The surface this nanobody covered on its target, a cupin domain-containing protein from Pseudomonadota, included a patch of strands rich in histidines and hydrophobic side chains, flanked by loops bearing acidic residues. Every structure and outcome here was computed, and none came from an assay.

Target sequence: MNNHSEKFCISRAKNATFENDQFRTWLSARDLGLATATNGAFGAQVTRAKELGHSTGKHYHEMTFQMIYVLNGWVKFWYENEGEFLLEKGDFVYHPPTAAHDLLDYSADVELLEVYSPSSPETIDV

Starting nanobody: EVQLQASGGGFVQPGGSLRLSCAASGYTGSIGIIGWFRQAPGKEREFVSAISLGRSGRTYYADSVKGRFTISRDNSKNTVYLQMNSLRAEDTATYYCAPLREGILGGLFPLGDYWGQGTQVTVSS

Structure prediction before any mutation:
């Protein structure tokens, strides 16, 4: 009988593949294996954009934690009660999970690390 | 181990309707979203519709099926339904259901590579 346990996890960039977003066809993502390793407690992925000229619309997530770190390029976000921010390579943002946000714009070479808990958050449009 | 089984396909004339079912068995507490996909012979599998199993019940539709297909769920039965109305010849395909995850930018991505047996929908006069 196997018990649930968290596992050691490495995701190697050298051989990584990006999967196409099935709904927002302008996104792709590389899963980092964290959801599996933590039995759904946390999720993580690297996200890229495939075409310019899109936005997400205002929304928030029912989650306990989320963060974004810019690995490449730049991204512009709107955050409820804070305003609009341009984030560049090396920048980090944490926003309270129930506050709304909107991805407004991004560079063609944008890459974002996203980390969140739980690994399957509810998304609420505003 | 979670298993998703698609059923309810059949032969129907253009303009007709079918309702597909996706029944989940085993552990379902970690599945947040169930999606429907279809694949016609010689074509790549494409997204059709999805529904969140959480409190929101948020639904997603490919543009090609909006207004004709409706996804719904019955969490007490661990079952998701796809009501397909105004069917067309181009809807002919094998239909599959699969678990999905959502990133915080709202993307939908398959969980794993297992695609079970599908259910065939054939729309022809």
């Amino acid at each position: 009988m196997n018990n649930h346990s968290e596992k050691f996890c490495i995701s190697r960039a050298k051989n990584a593949t990006f999967e196409n977003d099935q709904f927002r066809t302008w996104l792709s993502a590389r899963d980092l294996g964290l959801a599996t390793a933590t039995n759904g407690a946390f999720g993580a992925q690297v996200t890229r954009a495939k075409e310019l000229g899109h936005s997400t619309g205002k929304h928030y997530h029912e989650m306990t934690f989320q963060m974004i770190y810019v690995l490449n390029g730049w991204v512009k976000f709107w955050y409820e009660n804070e305003g609009e921010f341009l984030l560049e390579k090396g920048d980090f943002v944490y926003h309270p999970p129930t506050a709304a946000h909107d991805l407004l714009d991004y560079s063609a070479d944008v890459e974002l690390l996203e980390v969140y808990s739980p690994s399957s958050p509810e998304t609420i449009d505003v | 181990e979670v298993q998703l089984q698609a059923s309810g396909g059949g032969f129907v004339q253009p303009g007709g309707s079918l309702r597909l079912s996706c029944a989940a068995s085993g552990y379902t507490g970690s599945i947040g979203i169930i999606g429907w996909f279809r694949q016609a012979p010689g074509k790549e599998r494409e997204f059709v519709s999805a529904i969140s199993l959480g409190r929101s019940g948020r639904t997603y539709y490919a543009d090609s099926v909006k207004g004709r297909f409706t996804i719904s769920r019955d969490n007490s039965k661990n079952t998701v339904y796809l009501q397909m109305n105004s069917l067309r010849a181009e809807d002919t395909a094998t239909y599959y259901c699969a678990p999905l995850r959502e990133g915080i930018l709202g993307g939908l991505f398959p969980l794993g590579d297992y695609w079970g047996q599908g259910t065939q929908v054939t729309v022809s006069s």

Numbering runs sequentially along each chain, without an antibody scheme. At the start, the binder's CDR3 lay against the strands and the target's N20–R24 loop, while CDR2 met the target's E122. Each candidate was compared with its parent, the best design up to that point.

Following R58→V in CDR2, the target was predicted to be bound worse than by the parent. The arginine had formed a salt bridge with target D125, despite sitting near the like-charged R24. Valine cannot make that bridge, a plausible cost, though the candidate gave no reliable docked structure to check.

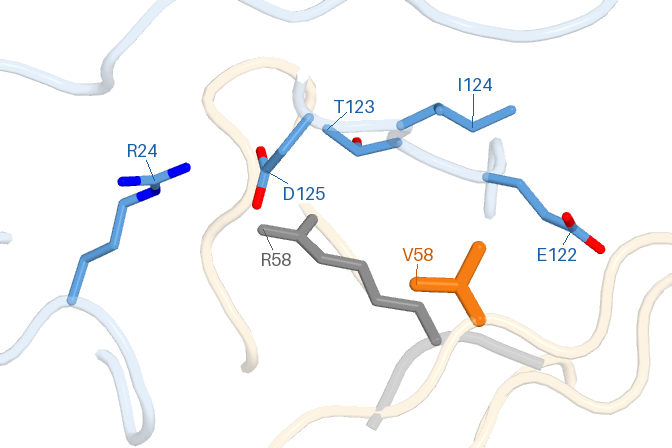
R58→V near target R24 and D125, with the old side chain gray, the new one orange and target residues blue. Here and below, any dashes link polar atoms that lie close in one sampled model; the text follows the consensus of the predictions, so the two can differ.

With G103→L and G107→K together in CDR3, computed binding came out far weaker. Binder G103 had grazed target Q45, H61, E114 and Y116, and G107 had grazed D21 and R24. No trustworthy complex emerged. Crowding or lost backbone freedom could be responsible, but neither mutation could be blamed individually.

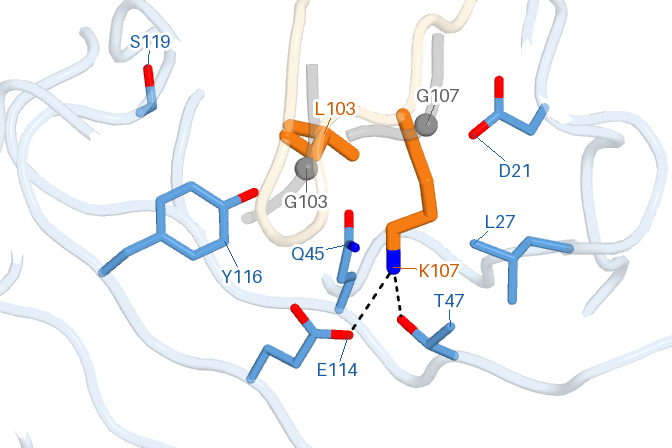
G103→L and G107→K with target D21, Q45, E114 and Y116.

On prediction, G32→N in CDR1 seemed binding-neutral. Glycine had only brushed target S120, whereas asparagine rested against it and hydrogen-bonded to its backbone. The new bond may merely have repaid the cost of taking the amide out of water. The parent stayed.

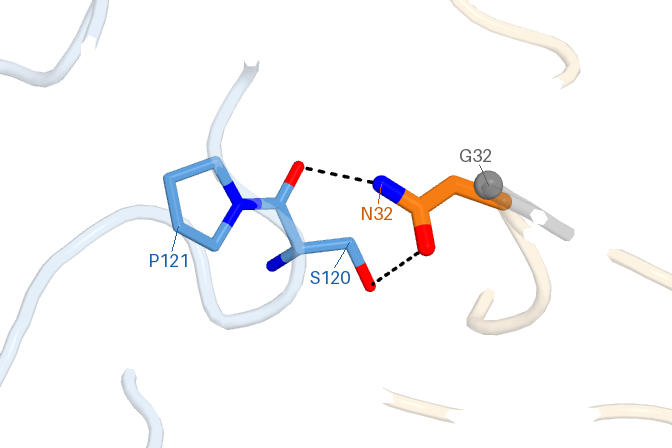
G32→N beside target S120 and P121.

With S30→I in CDR1 and F109→Y in CDR3, predicted affinity rose. Serine had hardly reached target S120, but isoleucine leaned on G40 and made a backbone hydrogen bond to S120. Tyrosine kept phenylalanine's contacts with target N20, D21, S28 and A29 and added E19, while binder L105 lost touch with target T47. Either mutation might have supplied the gain, and both were carried forward.

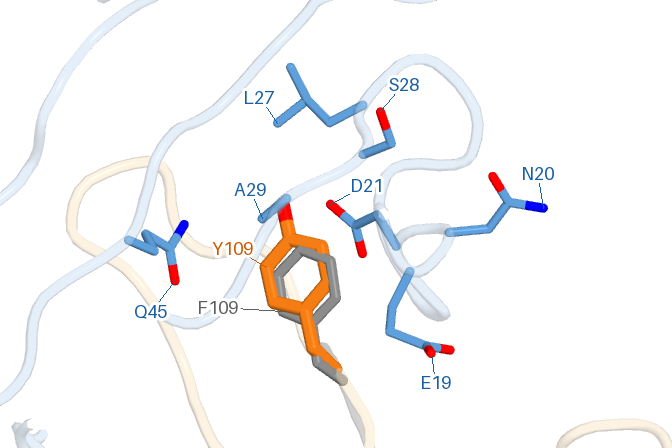
F109→Y among target E19, N20, D21, S28 and A29.

The computed verdict on I104→G in CDR3 was that it made little difference. Isoleucine had packed against target Q66, I68, E114 and Y116, with backbone hydrogen bonds to H59, H61, H101 and E114. Glycine lost the packing and bonded through its backbone to H61, Q66 and E114. New contacts from binder R101 to target Y116 and binder L105 to target E114 may have compensated. Isoleucine was retained.

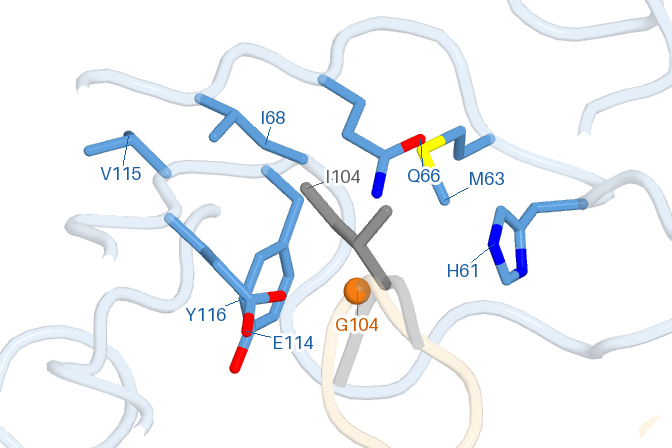
I104→G with target H61, Q66, I68, E114 and Y116.

Following R101→E in CDR3, the target was expected to be bound about as well as by the parent. Arginine had made a salt bridge with target D31 and a hydrogen bond to Q45. Glutamate put like charge beside D31, but touched and hydrogen-bonded to Y116, and binder Y109 gained contact with target Q45. The salt bridge was apparently replaceable, although the mutation was not kept.

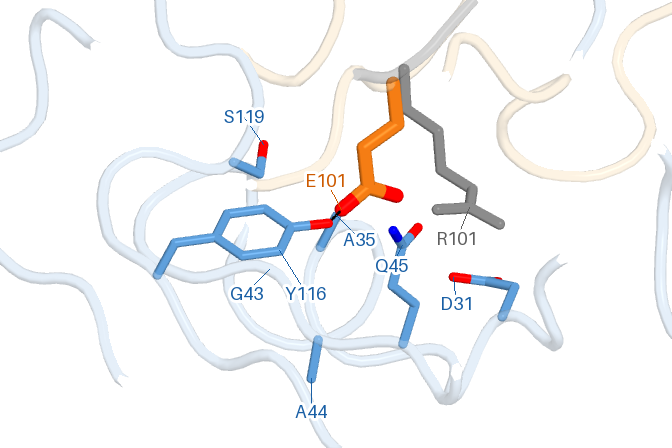
R101→E near target D31, Q45 and Y116.

With E102→I in CDR3, modelled binding came out stronger. Glutamate's hydrogen bond to target T123 gave way to a backbone-to-backbone bond with S119. Binder L100 gained a backbone bond to target S120, binder R101 bonded to target Y116, and binder I104 reached target M67, though Y109 left target E19. Dropping a charge near an acidic surface may have let the loop settle closer. This became the parent.

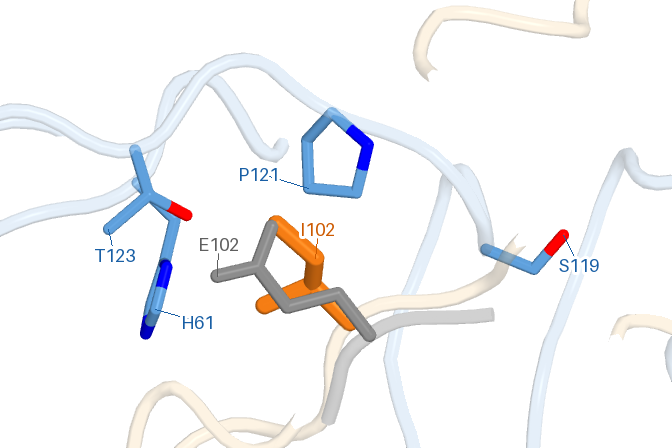
E102→I with target S119, P121 and T123.

Tried on this parent, I104→G seemed to hurt predicted binding. Isoleucine's packing now included target M63 and M67, and glycine again kept only backbone bonds to H61, Q66 and E114. Binder G54, R55 and S56 also lost backbone bonds to target E122. Fresh contacts from binder Y27 to target N39 and binder I102 to target S120 evidently fell short of compensating.

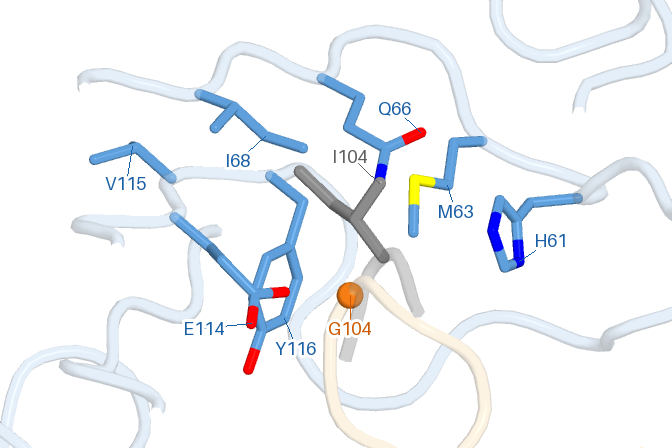
I104→G with target H61, M63, Q66 and I68.

With L105→M in CDR3, predicted affinity fell sharply. Leucine had nestled against target L27, F77 and L103, its backbone bonded to R24. The methionine candidate could not be placed with confidence, so I could only infer that this hydrophobic patch preferred a branched side chain to a longer, more flexible one.

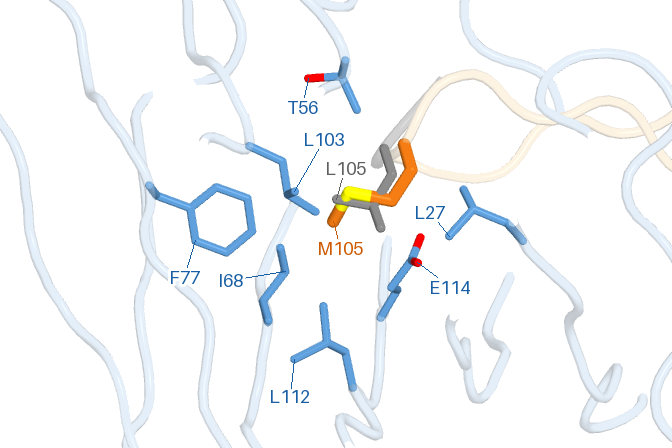
L105→M among target L27, F77 and L103.

The S52→T mutation in CDR2 was computed to be beneficial, and it was carried forward. Serine had hydrogen-bonded to target E122, whereas threonine scarcely touched it, and binder L100 lost its backbone bond to target S120. These contacts did not explain the gain.

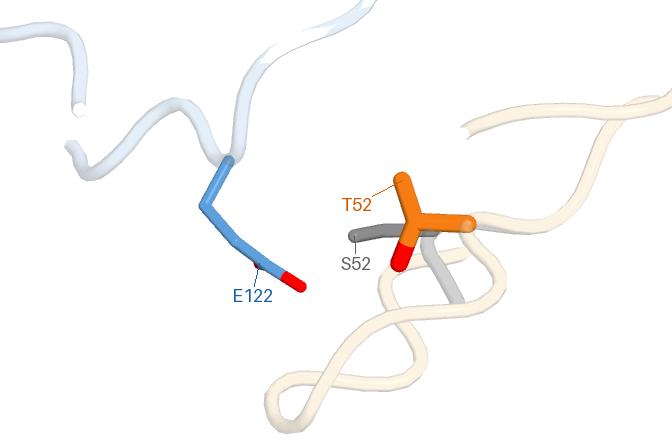
S52→T beside target E122.

Following I104→G on the T52 parent, the target was predicted to be bound far worse. The same packing disappeared, as did backbone bonds from binder G32 to target S120 and binder R55 to target E122. Binder I102 gained contact with target P121, and binder L105 with target E114. Having gone from neutral to very costly, this mutation suggested that the isoleucine mattered more as the surrounding interface changed.

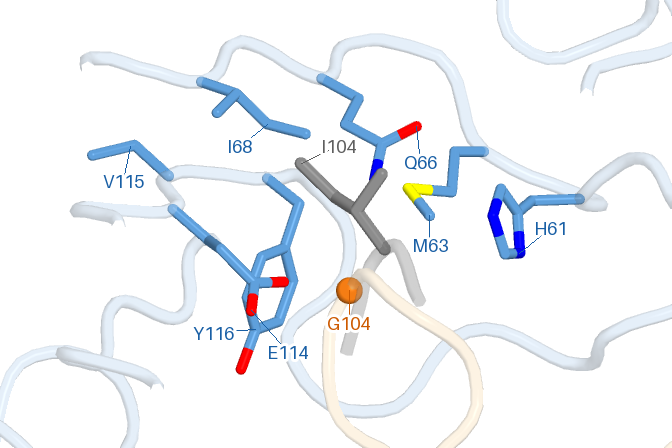
I104→G with target M63, Q66, I68, E114 and Y116.

With L105→M on that same parent, computed binding came out far weaker. This time there was a structure to inspect. Methionine kept the backbone bond to target R24 and the packing on F77 and L103, but missed L27. Binder R101 and I102 lost their contacts with target S119, and binder I104 left target M63, although binder P110 gained target Q22. A poorer fit here may have unsettled much of CDR3.

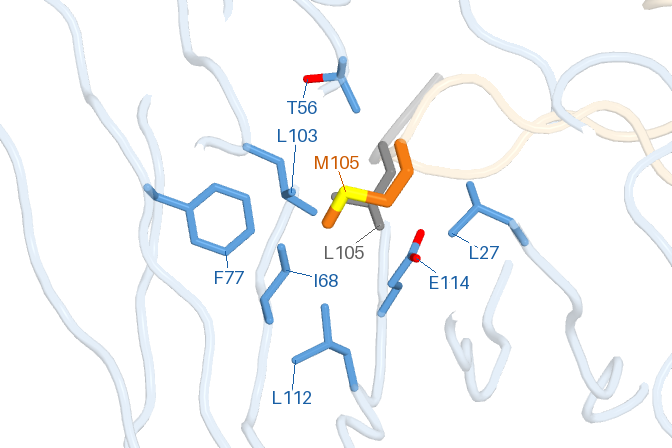
L105→M with target L27, F77, L103 and L112.

The S56→T mutation in CDR2 seemed to help predicted binding. Threonine preserved serine's hydrogen bond to target E122 and added packing and a backbone bond there. Binder T52 also bonded to E122, while binder L111 lost a backbone bond to target T36. The extra methyl group plausibly snugged the loop around the glutamate without sacrificing the hydroxyl. This candidate became the parent.

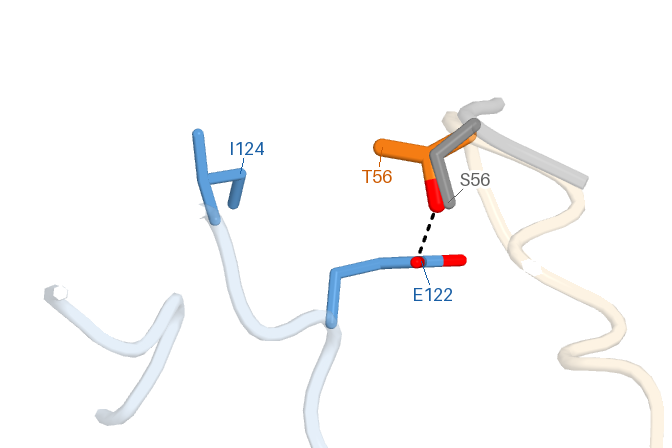
S56→T beside target E122 and I124.

With G54→R in CDR2 and I104→R in CDR3, expected affinity dropped steeply. Binder R54 traded glycine's backbone bond to target E122 for packing there and a bond to the S120 backbone. Binder R104 hydrogen-bonded through its side chain to target H61, Q66 and H101, but lacked isoleucine's contacts with H59, M67 and I68. Burying a charge may have been expensive, though the two mutations were not tested separately.

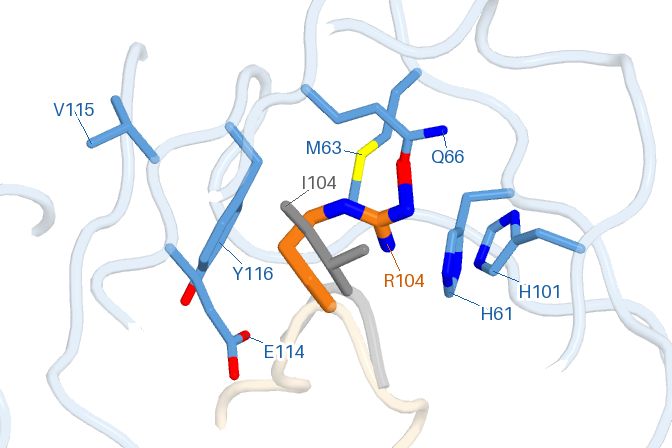
I104→R among target H61, Q66, H101 and E114.

The computed verdict on G107→F in CDR3 was strongly detrimental. Glycine had sat lightly against target D21 and R24, and phenylalanine yielded no dependable complex. As with the earlier candidate carrying lysine here, the loop may have lacked room for a large side chain or needed glycine's flexibility.

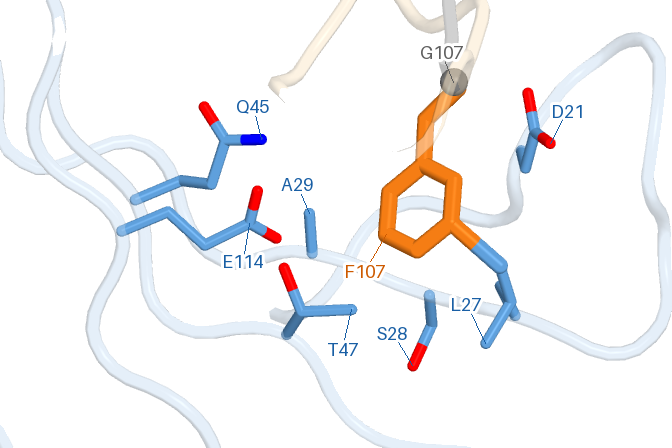
G107→F near target D21, L27, S28 and A29.

The best design overall carried S30→I, S52→T, S56→T, E102→I and F109→Y. It was predicted to bind far better than the starting nanobody, with a confidently modelled interface.

Final sequence: EVQLQASGGGFVQPGGSLRLSCAASGYTGIIGIIGWFRQAPGKEREFVSAITLGRTGRTYYADSVKGRFTISRDNSKNTVYLQMNSLRAEDTATYYCAPLRIGILGGLYPLGDYWGQGTQVTVSS

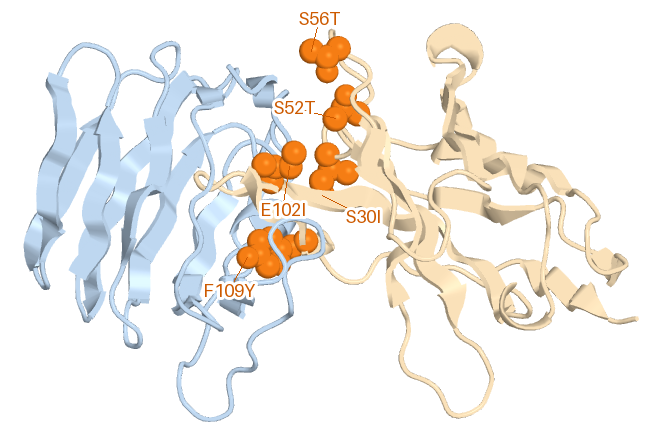
The whole final complex, with the target pale blue, the binder pale orange and side chains that differ from the start as orange spheres.

For this target, the predictions favored a CDR3 anchored by branched hydrophobic side chains: binder I104 against target M63, M67, I68 and Y116, and binder L105 against target L27, F77 and L103. They preferred isoleucine to glutamate at binder 102, whose backbone paired with target S119. In CDR2 they favored threonines at 52 and 56, offering hydroxyls to target E122, and arginine at 58 facing target D125. Binder I30 against target G40 and binder Y109 along target N20 and D21 were supported only as a pair, while binder positions 32 and 101 each tolerated the substitution tried.

The predictions argued against valine at binder 58, glycine at 104 once the interface had improved, methionine at 105 and bulk at 107. Leucine at 103 and arginine at 54 or 104 appeared only in double mutants with much weaker predicted binding, so I would treat them as suspect and leave the parent's residues in place.